Target: MoaD/ThiS family protein from Gallionellaceae

Target sequence: MNKFFRSLFGFSLESRHEIEIMYFGRVSDFLMMTSERVGISMEKYTLEQMLNRLRKRGDRWAYELDNSYVICLINGKNALLSDNLKAGDEVGIYSRESMFEM

Starting nanobody, numbered sequentially along the chain: EVQLQASGGGLVQAGGSLRLSCAASRSIENFINMGWYRQAPGKQRELVASITIVGDTRYPDSVKGRFAISRDNAENTVYLQMNSLKPEDTAVYYCNTRLFPPRSFWGQGTQVTVSS

The predicted pose of the binder on its target:
């Protein structure tokens, strides 16, 4: 859990339709972003749908977030593209190569 | 804080097999990367197997096809199956893990000795 974001959003616990996205390694470097909070659908909102929204931001996003290139974790655990996201979830996006770095 | 305990080493004849275990003091579900390294006397420590949280594996050419790494989240343990062992595989073997934020934890080594 990211304590920086918790201190800001802890008092606004009514932001229950948002998730935190954290970017690591090449993904963070090339997108020039370490983390962000984004709004999500209240009903069913899958990891794949979230990624598709991010990819539509531009060519760099579409290239760096290709399914064959990145791995996503939900709350630090392995996840499927079909997994649903809930408000308060933390999604970590890694390039496959960055997972081998020590 | 993570404690890693490597075990399963020993003396084995060339051509034989051993299975090393690396037991973690807590759940390994969020371990981004776990690996096995070895160090022979007077040599630099080298990677011999790595496995990611999603199960991707990597091996150097010197052990590829002979060694296999696996992880068992239910037992909080990572294994190294070593087959077709050679005298040059003689070393102390260490397990390691990486977590987020970037932190690295090492276990104590287990000795593997392969006699000709």
């Amino acid at each position: 859990m990211n304590k920086f974001f918790r201190s800001l959003f802890g008092f606004s616990l009514e932001s229950r339709h948002e998730i935190e996205i954290m970017y690591f390694g090449r993904v963070s470097d090339f997108l020039m972003m370490t983390s962000e909070r984004v709004g999500i659908s209240m009903e069913k909102y899958t990891l794949e749908q979230m990624l598709n929204r991010l990819r539509k931001r531009g060519d760099r996003w579409a290239y760096e977030l290709d399914n064959s290139y990145v791995i996503c974790l939900i709350n630090g655990k392995n996840a499927l593209l079909s997994d649903n996201l809930k408000a308060g979830d933390e999604v970590g996006i890694y390039s496959r190569e960055s997972m081998f770095e020590m | 804080e993570v404690q890693l305990q490597a075990s399963g080493g020993g003396l084995v004849q060339a051509g034989g097999s051993l299975r090393l275990s690396c037991a973690a003091s807590r759940s390994i579900e969020n371990f981004i990367n776990m690996g096995w390294y070895r160090q022979a006397p007077g040599k630099q420590r080298e990677l011999v197997a790595s496995i990611t949280i999603v199960g991707d594996t990597r091996y150097p050419d010197s052990v590829k096809g002979r060694f296999a790494i696996s992880r068992d989240n239910a037992e909080n343990t990572v294994y190294l199956q070593m087959n077709s062992l050679k005298p040059e595989d003689t070393a102390v073997y260490y397990c390691n893990t990486r977590l987020f934020p970037p932190r690295s934890f090492w276990g104590q080594g287990t000795q593997v000795t392969v006699s000709s």

Every structure and binding outcome here comes from computed models of the interface, not from measurement.

## Mutant 1

With the starting nanobody as the reference, what follows from I to Q at position 53 and R to Y at position 98?

Predicted affinity falls sharply. In the reference, binder I53 in CDR2 rests against target L73, K77 and M99, while binder R98 in CDR3 hydrogen-bonds to the backbone of target M99 and E101. The mutant cannot be placed reliably, and neither replacement can be blamed alone.

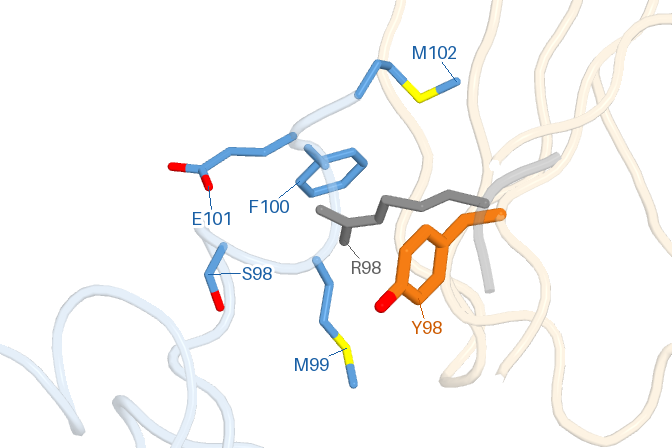
R to Y at position 98, overlaid on the reference pose, with the old side chain gray, the new orange and target S98 through M102 blue. These views use one predicted model apiece and draw its polar contacts as dashes; a bond that most other predictions lack is treated as absent in the text.

## Mutant 2

What does V to Y at position 54 do?

The mutant scores below the reference. Binder V54 in CDR2 sits against target I71. Tyrosine may be too bulky there, though the mutant's position is too uncertain to confirm this.

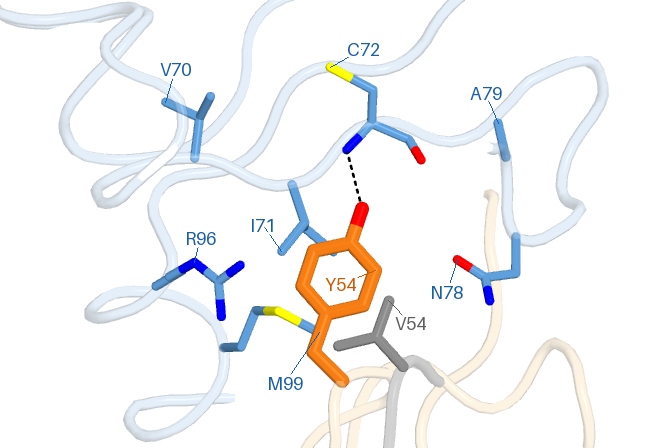
V to Y at position 54, with target I71, R96 and M99.

## Mutant 3

How do I to V at position 53 and D to N at position 56 fare together?

Predicted affinity decreases greatly, and no dependable binding mode emerges. Valine shortens a hydrophobic CDR2 side chain, while asparagine removes the charge that pairs binder D56 with target R96. Either change could matter.

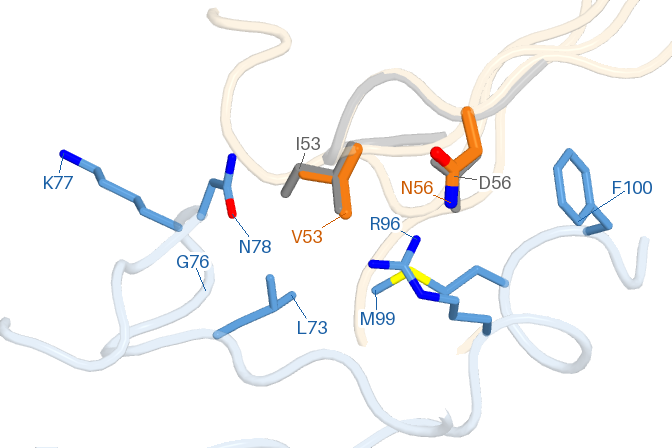
I to V at position 53 and D to N at position 56, overlaid on the reference pose near target L73, R96 and M99.

## Mutant 4

What happens with E to Q at position 29 and F to I at position 100?

Predicted affinity holds about level, and the reference stays. Binder position 29 in CDR1 only grazes the target either way. In CDR3, binder F100 meets target F24, whereas isoleucine just brushes target Y94. A new hydrogen bond from binder N33 to the backbone of target F100 may offset that loss.

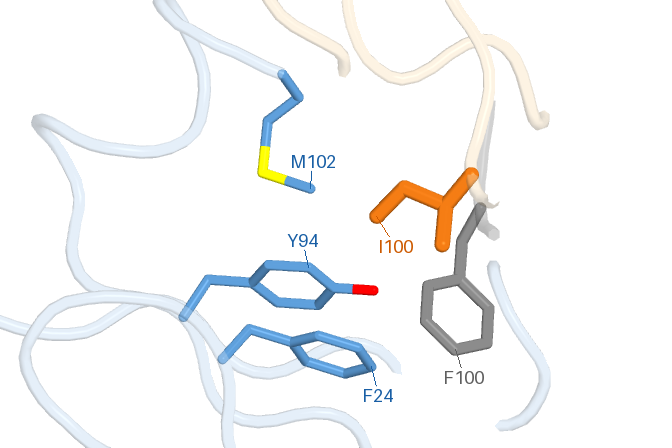
F to I at position 100, with target F24, Y94 and M102.

## Mutant 5

What comes of T to W at position 52 with R to M at position 58?

This pair scores far below the reference and has no trustworthy placement. Both original CDR2 residues lie against target F100. Tryptophan may crowd that spot, and methionine cannot reproduce the salt bridge from binder R58 to target E97.

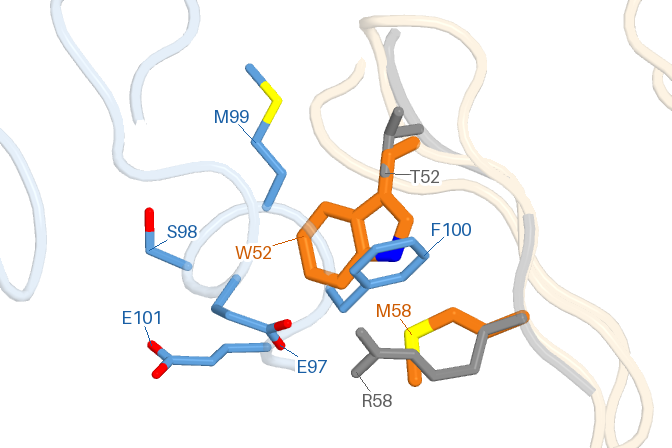
T to W at position 52 and R to M at position 58, overlaid on the reference pose near target E97 through E101.

## Mutant 6

How does I to L at position 32 compare?

Predicted affinity is essentially unchanged, so isoleucine stays. This CDR1 residue contacts target L73 and Y94, while leucine keeps only Y94. Their similar size and hydrophobicity may explain the tolerance.

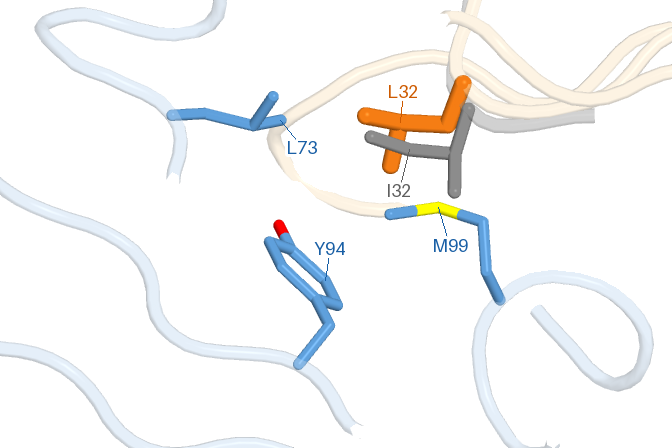
I to L at position 32, with target L73, Y94 and M99.

## Mutant 7

What does D to N at position 56 do by itself?

Predicted affinity falls steeply, leaving the complex poorly defined. Binder D56 forms a salt bridge with target R96 and leans on target F100. Asparagine is similar in size but neutral, so the charge probably matters. This replacement could account for mutant 3's result.

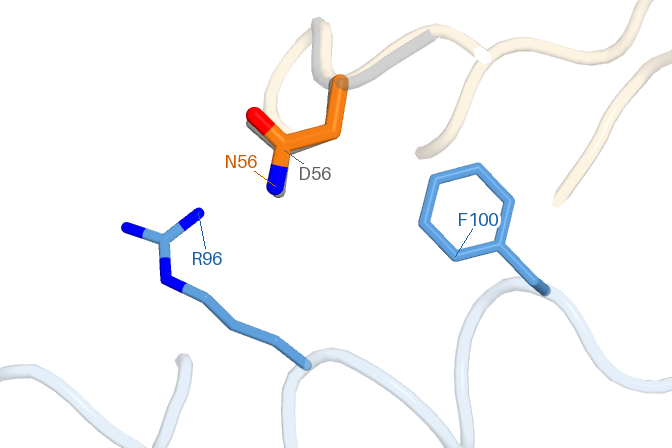
D to N at position 56, overlaid on the reference pose near target R96 and F100.

## Mutant 8

What is the effect of I to L at position 53?

Predicted affinity rises greatly, and this mutant becomes the reference. Leucine keeps contact with target M99 but trades target L73 and K77 for N78. Binder N30 now meets target K77 and hydrogen-bonds to the backbone of target N78, while binder V54 reaches target R96. Moving the side chain's branch outward may let CDR1 and CDR2 settle more closely.

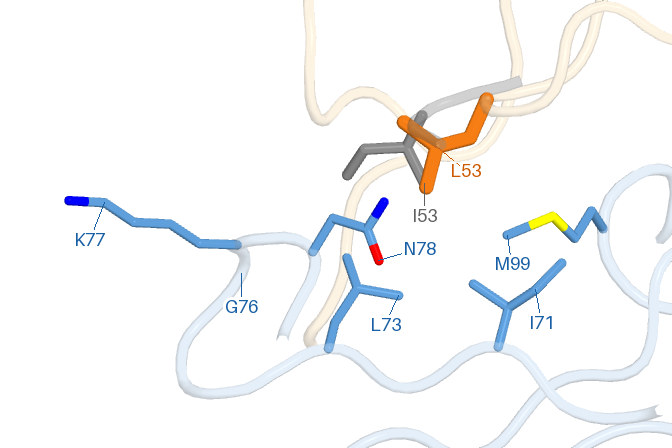
I to L at position 53, with target L73, K77, N78 and M99.

## Mutant 9

How does the binder respond to I to R at position 32 and N to S at position 33?

Its predicted affinity decreases. Arginine keeps target M99 but loses target L73 and Y94, a hydrophobic patch that probably suits a charge poorly. Serine preserves the hydrogen bond to the backbone of target M99. Binder F100 gains contact with that methionine, but binder L53 and V54 lose it, and V54 also leaves target R96.

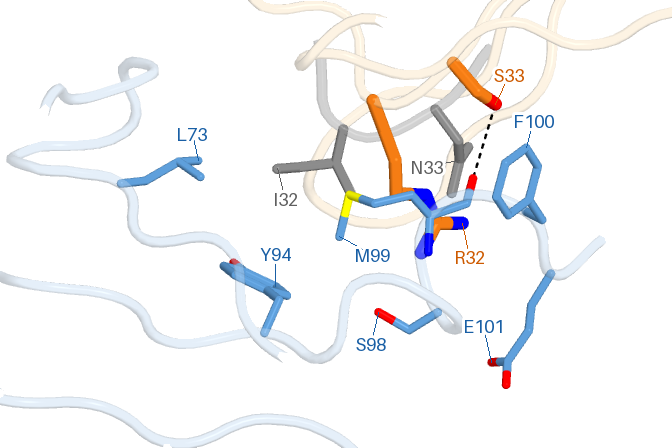
I to R at position 32 and N to S at position 33, with target L73, Y94 and M99.

## Mutant 10

What about I to P at position 32 with R to Y at position 98?

The mutant scores far below the reference, with no reliable pose. Proline may distort CDR1 where binder I32 meets target L73, Y94 and M99. Tyrosine replaces an arginine that now hydrogen-bonds to the backbone of target M102. Mutant 1 shares this replacement, but neither mutant isolates it.

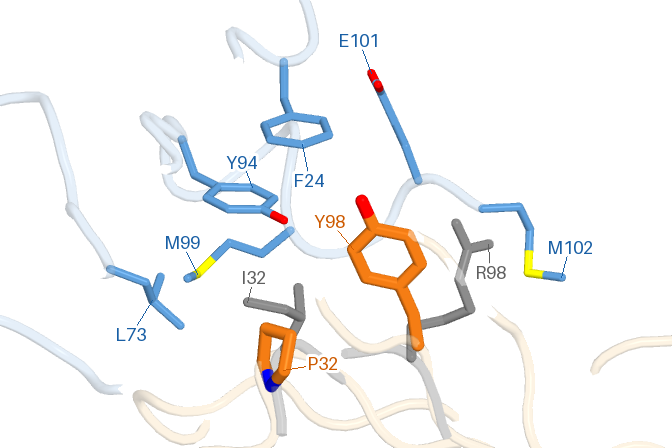
I to P at position 32 and R to Y at position 98, overlaid on the reference pose near target Y94, M99 and M102.

## Mutant 11

Where does P to N at position 102 lead?

Predicted affinity increases, making this the new reference. Binder P102 in CDR3 touches target F24, whereas asparagine has no lasting contact. Binder F100 gains target G76, and binder V54 loses target R96. These contacts do not clearly explain the gain, though removing proline may relax the loop.

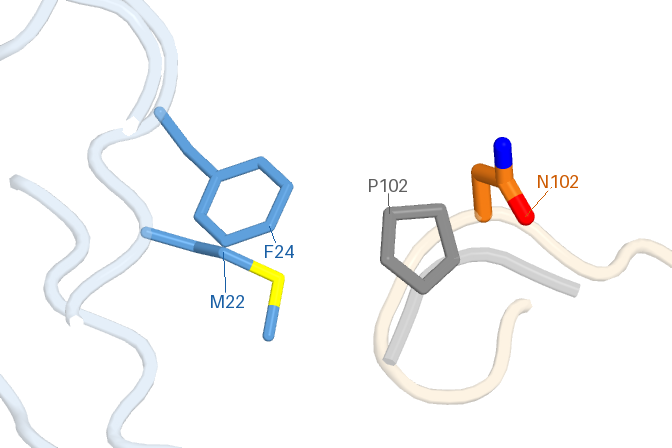
P to N at position 102, with target M22 and F24.

## Mutant 12

How does F to L at position 100 fare?

Predicted affinity decreases sharply, and the binder's placement becomes uncertain. In the reference, binder F100 spans target M22, F24, L73, G76, E90, G92 and Y94. Leucine is hydrophobic too, but probably cannot cover this largely strand-built surface as a broad, flat ring does.

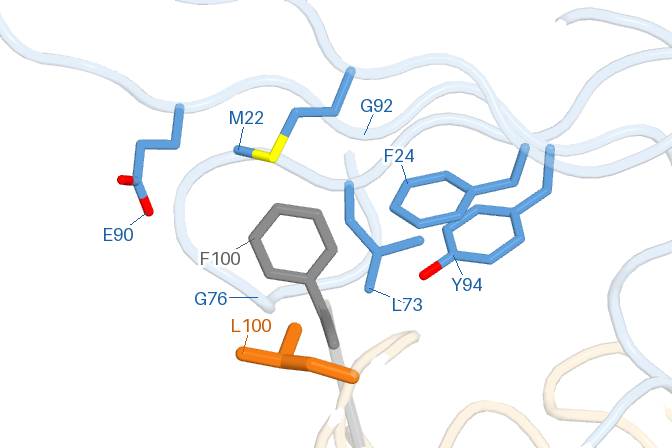
F to L at position 100, overlaid on the reference pose near target M22, F24, L73 and Y94.

## Mutant 13

What results from I to V at position 32 and P to M at position 101?

Predicted affinity falls a long way, with no convincing arrangement of the chains. Valine may reach target L73, Y94 and M99 less well. Binder P101 only skims target M22, F24 and Y94, but might hold CDR3 in shape. The two effects cannot be separated.

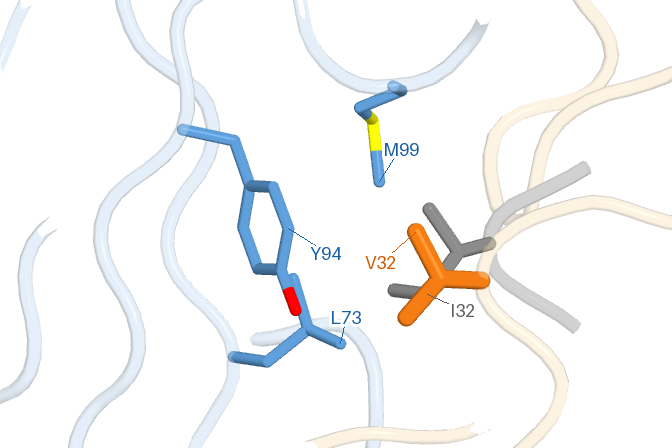
I to V at position 32, with target L73, Y94 and M99.

## Mutant 14

What do T to G at position 52 and T to P at position 57 bring?

The mutant scores far below the reference, and its contacts cannot be assigned confidently. Glycine removes the side chain lying against target M99 and F100. Binder T57 hardly reaches target F100, but proline there could bend CDR2.

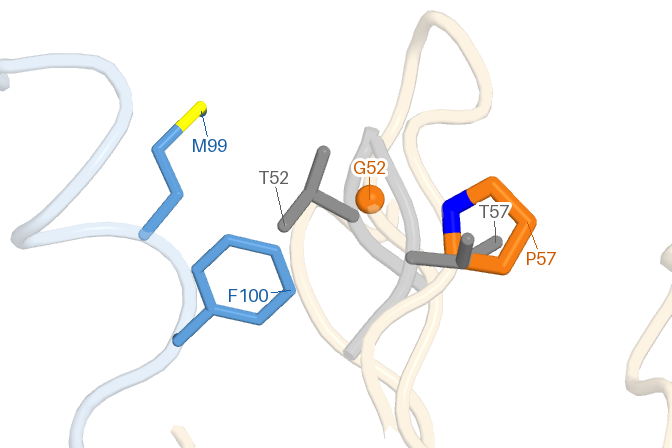
T to G at position 52 and T to P at position 57, overlaid on the reference pose near target M99 and F100.

## Mutant 15

How do F to M at position 31 and I to L at position 32 perform together?

The mutant scores above the reference and takes its place. Neither residue at binder position 31 holds a steady contact, and L32 meets target L73, Y94 and M99 just as isoleucine does. Elsewhere, binder S50 gains a hydrogen bond to the backbone of target F100, and binder P101 settles on target M22. Binder F100 exchanges target F24 and G92 for N75.

The benefit therefore seems indirect. Leucine alone is neutral in mutant 6, but against a different reference, so the credit stays with the pair.

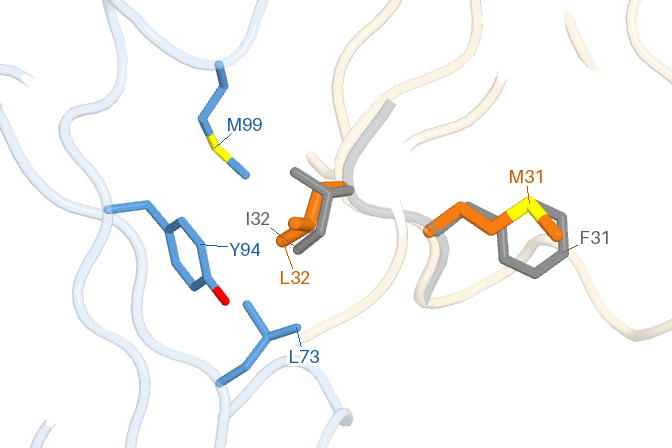
F to M at position 31 and I to L at position 32, with target L73, Y94 and M99.

## Mutant 16

What does T to I at position 57 do?

Predicted affinity stays about the same, and the reference is kept. Both side chains merely graze target F100, so extra hydrophobicity here probably has little to engage.

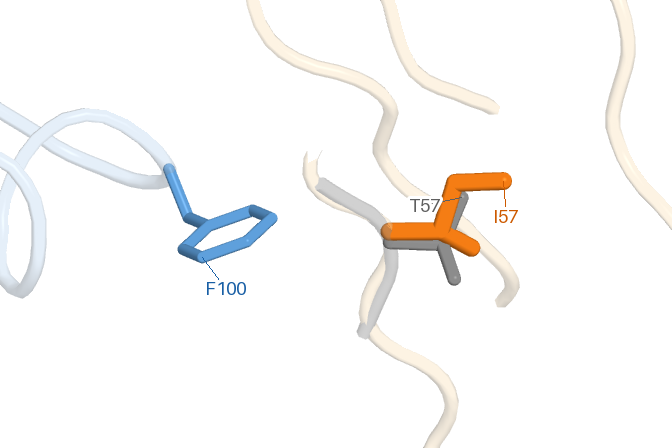
T to I at position 57, with target F100.

## What the predictions favor

The best design is mutant 15, which scores far above the starting nanobody. It carries F to M at position 31, I to L at positions 32 and 53, and P to N at position 102.

Its sequence: EVQLQASGGGLVQAGGSLRLSCAASRSIENMLNMGWYRQAPGKQRELVASITLVGDTRYPDSVKGRFAISRDNAENTVYLQMNSLKPEDTAVYYCNTRLFPNRSFWGQGTQVTVSS

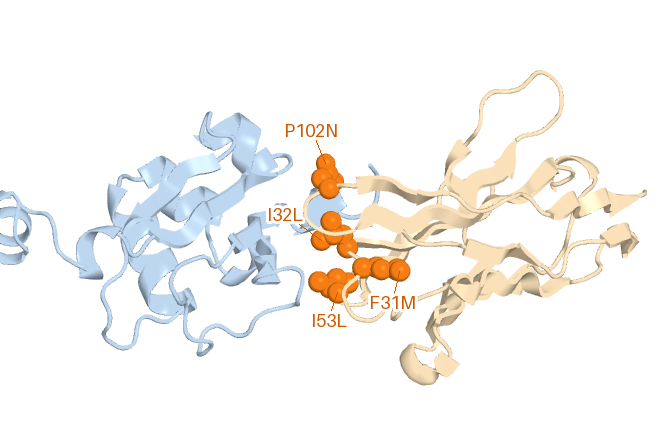
The whole final complex, with the target pale blue, the binder pale orange and side chains that differ from the start as orange spheres.

The predictions favor hydrophobic coverage of the target's strands. Binder position 100 suits an aromatic phenylalanine over target M22 and L73, and binder position 32 suits leucine or isoleucine against target L73, Y94 and M99. Leucine is preferred at binder position 53, beside target L73 and N78, and compact valine at 54, against target I71. Asparagine is favored over proline at binder position 102, where it touches target F24 in the final model.

Along target R96 through M102, the models favor a negative charge at binder position 56, paired with target R96. They also retain binder T52 and R58 against target F100, and hydrogen bonds from binder N33, S50 and R98 to the target backbone.

In the binder, the predictions argue most directly against neutralizing D56, shrinking F100 to leucine and enlarging V54 to tyrosine. Paired replacements suggest, less certainly, avoiding arginine or proline at 32, tryptophan or glycine at 52, and tyrosine at 98.